# Mutations in a minibinder against a Myxococcales STAS domain protein

The target is a STAS domain-containing protein from a Myxococcales bacterium: MAEADERRYHTPIGELTHAQLRERVRVMEPGIVYFRELPGGDCDNFEAMLGIVRELGEPMGTFVVIIDLGDATRPSPALLEKLLEATRTIGIRWCAVQSTSRLMKAVVEFVLRRMLRNKPHTVHSSLEEALVEARRALAEHRSDSMPS

The starting design is a 93-residue helical minibinder: DELSLEELEELADEVIEEAIELLREILELAVEKFDDEEDIEAAEFLFEYGPRLITRELEEVIEESDNPREEIEEIREEVLEELEEIIEFIEDN

Backbone model:
Amino acid sequence: MAEADERRYHTPIGELTHAQLRERVRVMEPGIVYFRELPGGDCDNFEAMLGIVRELGEPMGTFVVIIDLGDATRPSPALLEKLLEATRTIGIRWCAVQSTSRLMKAVVEFVLRRMLRNKPHTVHSSLEEALVEARRALAEHRSDSMPS
Amino acid sequence: DELSLEELEELADEVIEEAIELLREILELAVEKFDDEEDIEAAEFLFEYGPRLITRELEEVIEESDNPREEIEEIREEVLEELEEIIEFIEDN
Repeated sequence: MAEADERRYHTPIGELTHAQLRERVRVMEPGIVYFRELPGGDCDNFEAMLGIVRELGEPMGTFVVIIDLGDATRPSPALLEKLLEATRTIGIRWCAVQSTSRLMKAVVEFVLRRMLRNKPHTVHSSLEEALVEARRALAEHRSDSMPS
Repeated sequence: DELSLEELEELADEVIEEAIELLREILELAVEKFDDEEDIEAAEFLFEYGPRLITRELEEVIEESDNPREEIEEIREEVLEELEEIIEFIEDN
């Protein structure tokens, strides 16, 4: 089903179509949706990518989101609000990848702890670590749902 | 020992003021100790958005919690401890 594939989004790396944003979002494994945030992303392109995350994830039922912040720059307040809402409503858990500096990782951990005080989340230095945690979270969730 | 709405808001303001003092210390330490612009930007981001995030969290507690005083005090303890840990991280590096 074709979305508005020709819709364009203005970004620091050029104008991207909805189809090109879709290339940044993928199912890594059953139950794990990955997406890579744009540098200088705005609310419109972020919302488009969240739509794709839901499209890929909801048919799987229970899923974890990995957000890769490797390309991301400082978010606007409006973008941060959309991230907050997304992490509360999409998937059972978000795993963030922030690999640039140890202080930035600690800051991202603080931010997510304040934003998601009542919802599970983690921050990782690498995608490999995030995948390990995502797999563990899915296995734990399935065990809790089927105690026998 | 339930607090009025005004008293809860005053408690939340105290938490924010305490957090801002630590956030300012973090920014000052990061600028003093680090040459890397990413580390300084991390501290600047935290200083800019930390108070906003904590304020939002406290407002949600005041509006929605069955035990707002207790939950605000929990948030206070967590925030101050977490910010002190970041200070310690900077001082150790």

The target site is largely helical, with a hydrophobic surface (Leu80, Leu103, Met104, Val107, Phe110, Val111, Met115) bordered by Arg74, Arg113, Arg114 and Arg117. The binder meets it mainly through helices 2 and 3. All structures and binding effects here are model predictions, and experiments might show otherwise.

Each mutant is compared with the parent, the best design so far. Mutated residues belong to the binder, and the partners they contact belong to the target.

(1) Methionine goes in place of Phe34 and Phe89, both against target Leu103, and aspartate in place of Glu82, which pairs with Arg113 and Arg114. The predicted effect is neutral for binding, and the parent stays. Asp82 keeps both salt bridges, while Met34 loosens and Met89 adds Ala106, suggesting that the original contacts are adequately replaced.

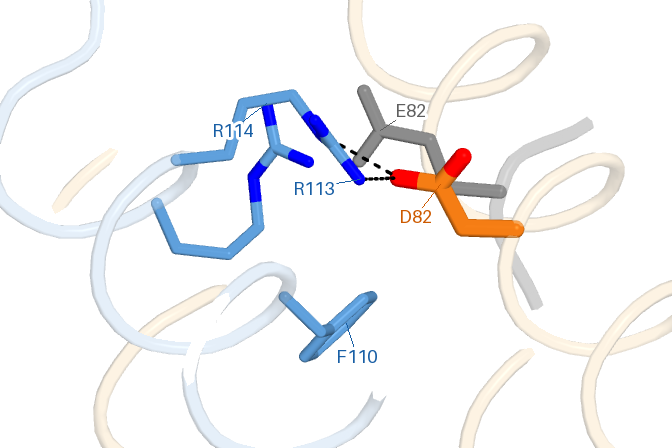
Aspartate in place of Glu82 near Phe110, Arg113 and Arg114, with the old side chain gray, the new one orange and target residues blue. Dashes in these pictures mark polar contacts in a single prediction; only those that persist from model to model count as bonds in the text.

(2) This mutant has methionine in place of Leu23 (helix 1, no steady contact), alanine in place of Leu53 (helix 2, on Leu80, Val111 and Met115) and aspartate in place of Glu82. Together they raise predicted affinity, and the mutant becomes the parent. Met23 reaches Phe110, while Ala53 and binder Ile54 meet Arg114. The small alanine may let helix 2 settle closer, though its contribution is not isolated.

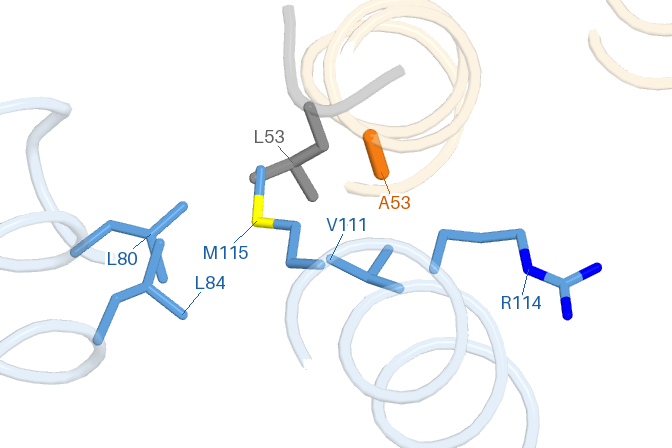
Alanine in place of Leu53, with target Leu80, Val111, Arg114 and Met115.

(3) Helix 2 takes methionine in place of Phe45 (on Arg74, Pro75, Val107 and Val111), asparagine in place of Tyr49 (hydrogen-bonded to the Pro75 backbone) and threonine in place of Ile54 (on Phe110 and Arg114). The mutant is likely on par with the parent, which stays. Positions 49 and 54 lose contacts, but Met45 preserves most of the hydrophobic packing, and new salt bridges elsewhere may compensate.

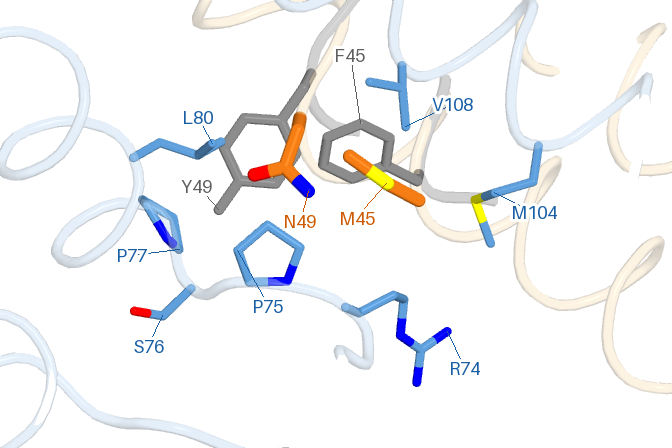
Methionine in place of Phe45 and asparagine in place of Tyr49, with target Arg74, Pro75 and Leu80.

(4) The mutations are aspartate in place of Glu48 (paired with Arg74), isoleucine in place of Arg52 (grazing Pro77), threonine in place of Ala53 (on Arg114 and Met115) and lysine in place of Glu57 (paired with Arg114 and Arg117). The outcome is a large predicted loss of binding. Asp48 keeps its salt bridge, but Lys57 loses both and brings positive charge toward the arginines, a plausible cause.

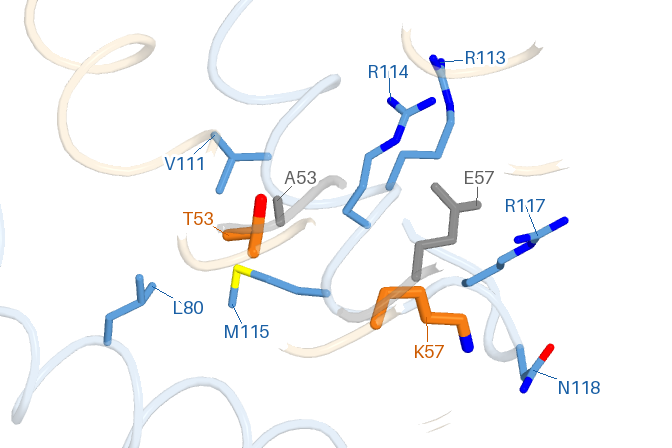
Threonine in place of Ala53 and lysine in place of Glu57, with target Arg114, Met115 and Arg117.

(5) Helix 2 receives aspartate in place of Glu38 (hydrogen-bonded to Thr100), leucine in place of both Glu41 (paired with Arg74) and Ala42 (on Leu103 and Met104), and isoleucine in place of Phe45. The predicted effect is strongly unfavorable. Leu42 adds Val107, but the other three largely disengage. Branched isoleucine may lack the reach that position 45 needs, and leucine cannot pair with Arg74.

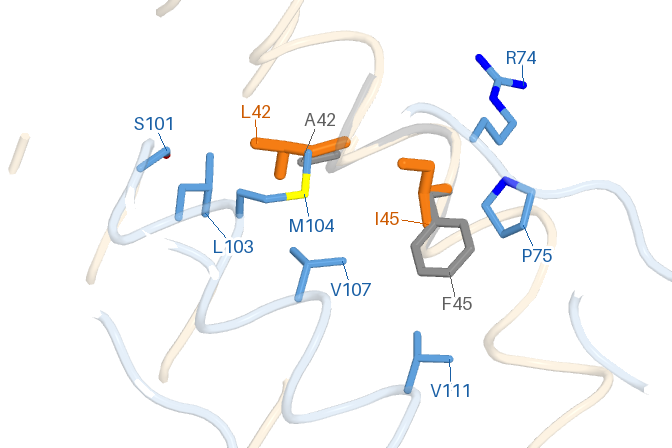
Isoleucine in place of Phe45 and leucine in place of Ala42, with target Arg74, Leu103, Met104 and Val107.

(6) This mutant carries glutamine in place of Glu41 and leucine in place of Glu57, both arginine partners, plus leucine in place of Ile86 (helix 3, on Ala106). These mutations lower predicted affinity. Leu57 still lies against Arg114 and Arg117, but the salt bridges from positions 41 and 57 disappear, suggesting that packing cannot substitute for charge here.

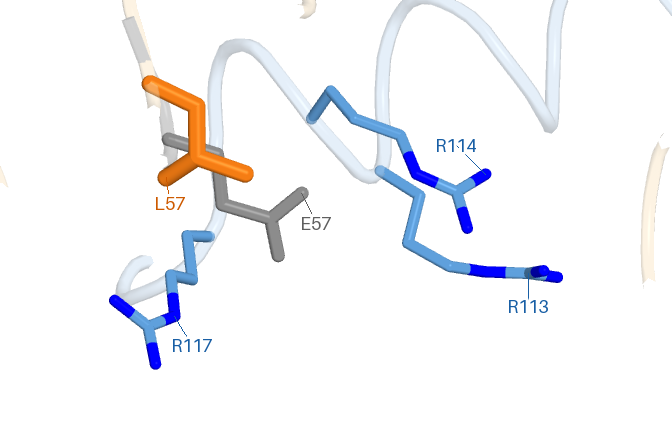
Leucine in place of Glu57, with target Arg114 and Arg117.

(7) The mutations are asparagine in place of Asp39 (hydrogen-bonded to Ser101), aspartate in place of Leu46 (on Val107 and Phe110), proline in place of Glu57 and phenylalanine in place of Glu78 (helix 3, paired with Arg114). The mutant is likely a far poorer binder than the parent. The hydrogen bond and the glutamates' salt bridges vanish. Asp46 probably pays for burying a charge against Val107, and proline may distort helix 2.

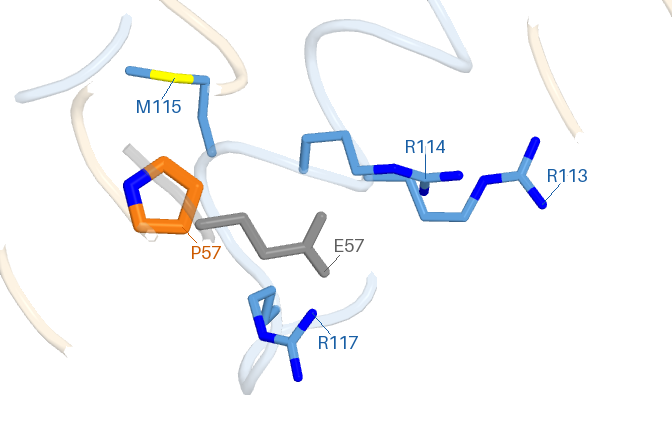
Proline in place of Glu57, with target Arg114 and Arg117.

(8) Alanine goes in place of Glu38 (on Thr100 and Ser101), threonine in place of Ile54, isoleucine in place of Arg56 (paired with Glu81, but near Arg88) and lysine in place of Glu71 (no steady contact). The outcome is no real change in predicted binding, so the parent stays. The new residues make little contact. Binder Arg52 takes over the bridge to target Glu81, which may offset the losses.

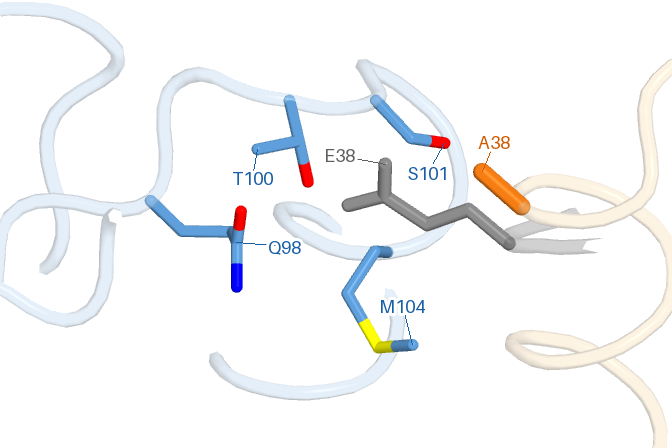
Alanine in place of Glu38, with target Thr100, Ser101 and Met104.

(9) This mutant has leucine in place of Glu41 and lysine in place of Phe45, both on Arg74, with serine in place of Gly50 (grazing Phe110) and asparagine in place of Asp82 (paired with Arg113). The predicted effect is unfavorable. Asn82 hydrogen-bonds to Arg113, but Lys45 makes no steady contact and the binder shifts position. Lysine probably suits neither the target's valines nor Arg74.

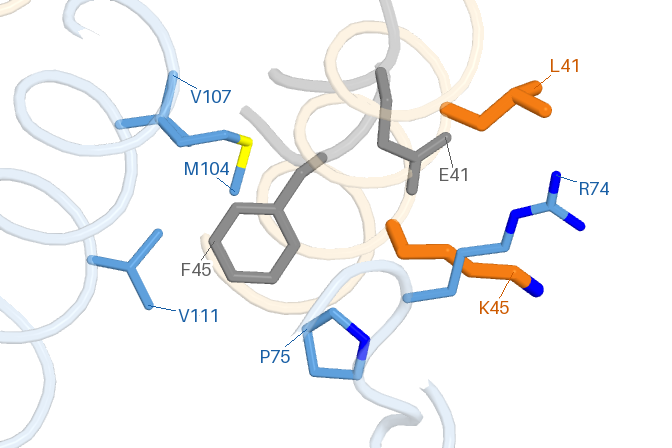
Lysine in place of Phe45 and leucine in place of Glu41, with target Arg74, Val107 and Val111.

(10) The mutations are glutamine in place of Glu41, phenylalanine in place of Ile75 (grazing Arg114 and Arg117), isoleucine in place of Leu83 (on Phe110) and aspartate in place of the terminal Asn93 (grazing Arg102). They lower predicted affinity. Phe75 and Ile83 both pack against the target, leaving the lost bridge from position 41 to Arg74 as a plausible cause.

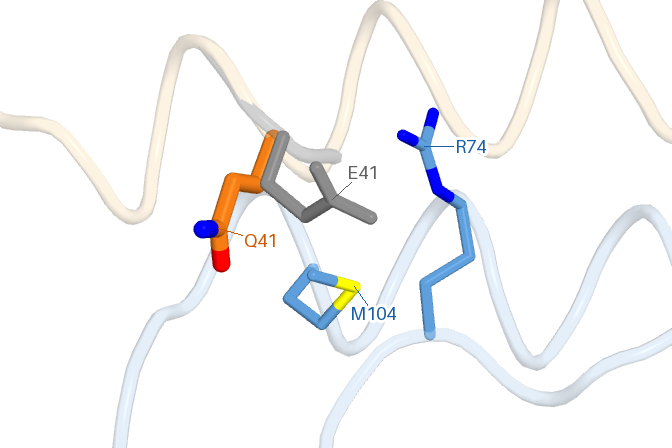
Glutamine in place of Glu41, with target Arg74 and Met104.

(11) Valine goes in place of Ala30 (helix 1, no steady contact), alanine in place of Glu38, and methionine in place of both Phe34 (on Leu103) and Phe45 (on Arg74, Pro75, Val107 and Val111). The mutant is likely a better binder and becomes the parent. Met45 retains Arg74 and Val107, and the other three only brush the target. Binder Ala53 gains Val111 and Asp82 gains Arg114, but poorer mutants share those changes, so the contacts leave the improvement unexplained.

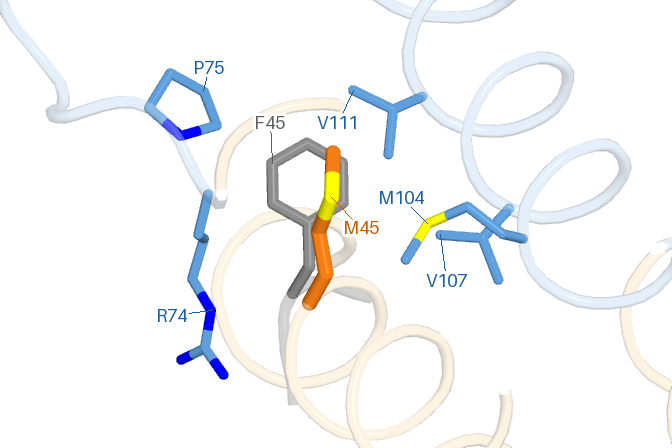
Methionine in place of Phe45, with target Arg74, Pro75, Val107 and Val111.

(12) This mutant has leucine in place of Val30 (grazing Leu103), aspartate in place of Glu41 (paired with Arg74), tyrosine in place of Ile54 (on Phe110 and Arg114) and leucine in place of Asp82 (paired with Arg113 and Arg114). The outcome is a predicted loss of binding. Leu30 packs on Leu103, but Tyr54 leaves Phe110 and positions 41 and 82 lose their salt bridges. Aspartate may be too short at 41.

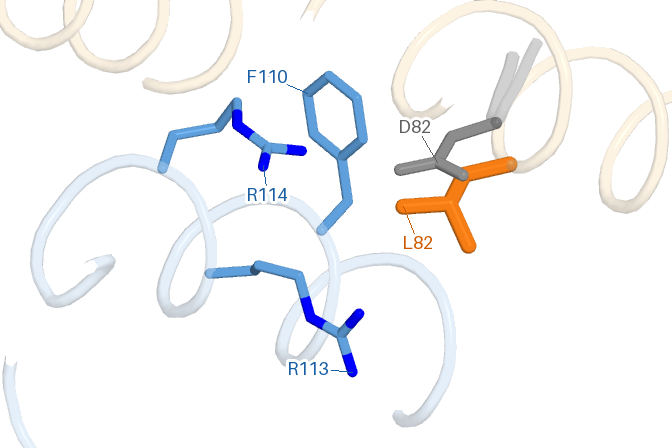
Leucine in place of Asp82, with target Phe110, Arg113 and Arg114.

(13) Proline goes in place of Glu48 and Glu78, and leucine in place of Glu57, all three arginine partners, with tryptophan in place of Phe89 (on Arg102 and Leu103). The predicted effect is strongly unfavorable. Trp89 keeps its contacts, but the three acids' salt bridges are lost, and the prolines probably strain both interface helices.

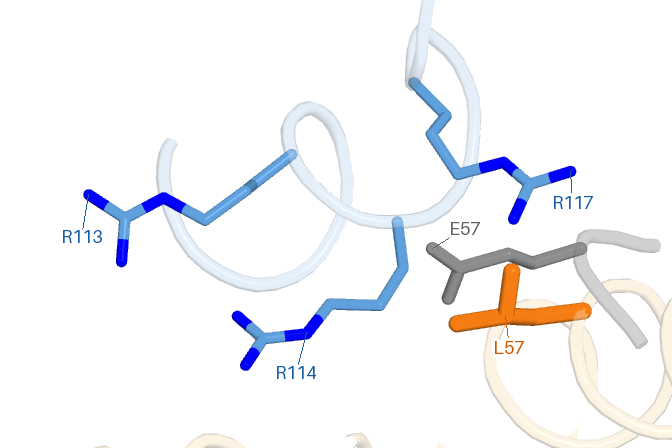
Leucine in place of Glu57, with target Arg113, Arg114 and Arg117.

(14) The mutations are aspartate in place of Glu48 and Glu78, both arginine partners, proline in place of Arg52 (on Met115) and glutamate in place of Arg56 (paired with Glu81). They lower predicted affinity. Asp48 still reaches Arg74, but Asp78 loses its bridges, and Pro52 and Glu56 make no steady contact. Target Glu81 may repel Glu56, and proline may disturb the helix.

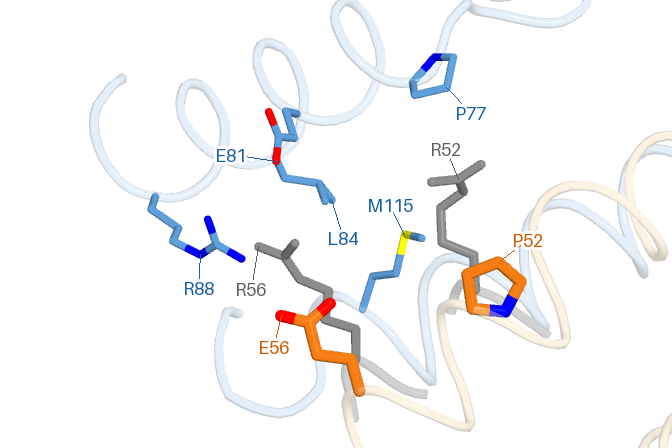
Glutamate in place of Arg56 and proline in place of Arg52, with target Glu81, Arg88 and Met115.

(15) This mutant has asparagine in place of Tyr49 (on Arg74, Pro75, Pro77 and Leu80), phenylalanine in place of Arg52 (on Met115), methionine in place of Glu60 (no steady contact) and valine in place of Ile75 (on Arg117). It is likely a better binder and becomes the parent. Asn49 keeps the hydrogen bond to the Pro75 backbone, while Phe52 covers Pro77, Leu80, Glu81 and Met115. Met60 and Val75 make only light contact. The new ring may fill a mostly hydrophobic patch, helped by the smaller residue at 49.

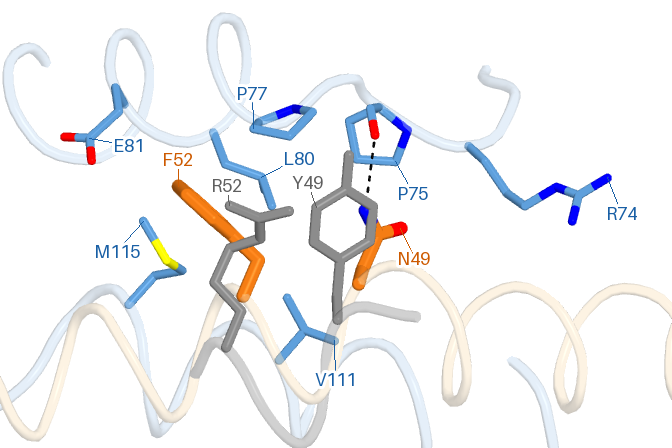
Asparagine in place of Tyr49 and phenylalanine in place of Arg52, with target Pro75, Pro77, Leu80 and Met115.

(16) The mutations are tyrosine in place of Glu44 (paired with Arg74), glycine in place of Ala53 (on Val111, Arg114 and Met115), asparagine in place of Asp82 (paired with Arg113 and Arg114) and proline in place of Ile90 (on Leu103). The outcome is no real change in predicted binding, and the parent stays. Tyr44 packs on Arg74, Gly53 loosens, Pro90 disengages and Asn82 loses both bridges. Binder Glu78 regains Arg114, which may partly compensate.

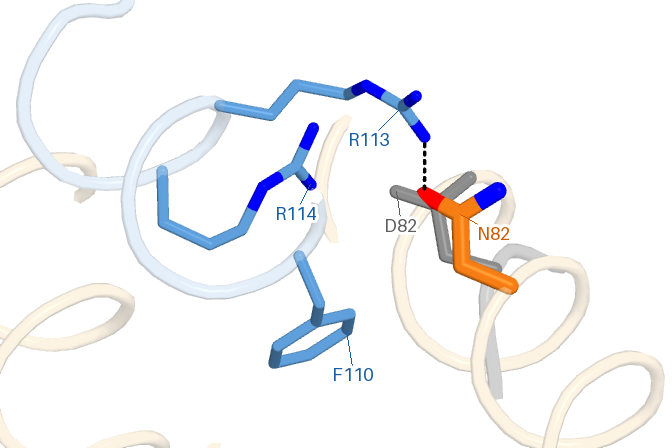
Asparagine in place of Asp82, with target Phe110, Arg113 and Arg114.

The best design is mutant 15, which also carries the mutations of mutants 2 and 11. It is predicted to bind far better than the starting design, with a confidently modelled interface. Its sequence is: DELSLEELEELADEVIEEAIELMREILELVVEKMDDEADIEAAEMLFENGPFAITRELEMVIEESDNPREEIEEVREEVLEDLEEIIEFIEDN

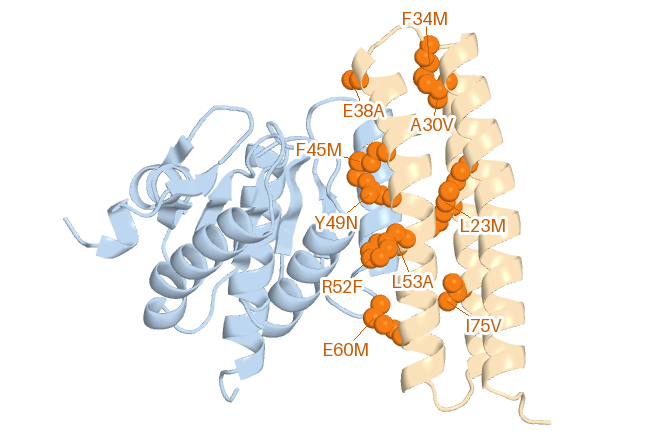
The final complex, with the target pale blue, the binder pale orange and side chains that differ from the start as orange spheres.

Although no mutation is tested alone, the predictions favor a hydrophobic center with acidic edges. At the center, they favor methionine or phenylalanine at binder position 45, leucine at 46, a small residue at 53, and phenylalanine at 52 beside asparagine at 49. Binder Met23, Ile54, Val79 and Leu83 surround target Phe110, while Ala42 and Phe89 cover Leu103.

At the edges, the predictions favor keeping Glu57 against target Arg114 and Arg117, along with Glu41, Glu48 and Glu78. Every mutant altering one of these four fares worse, although not all their salt bridges persist in the final model. The charges at binder positions 38, 44 and 82 appear more dispensable. The changes to avoid, by these predictions, are charges at 45 or 46, isoleucine at 45, a positive or hydrophobic residue at 57, an acid facing target Glu81, and prolines within the interface helices away from their ends.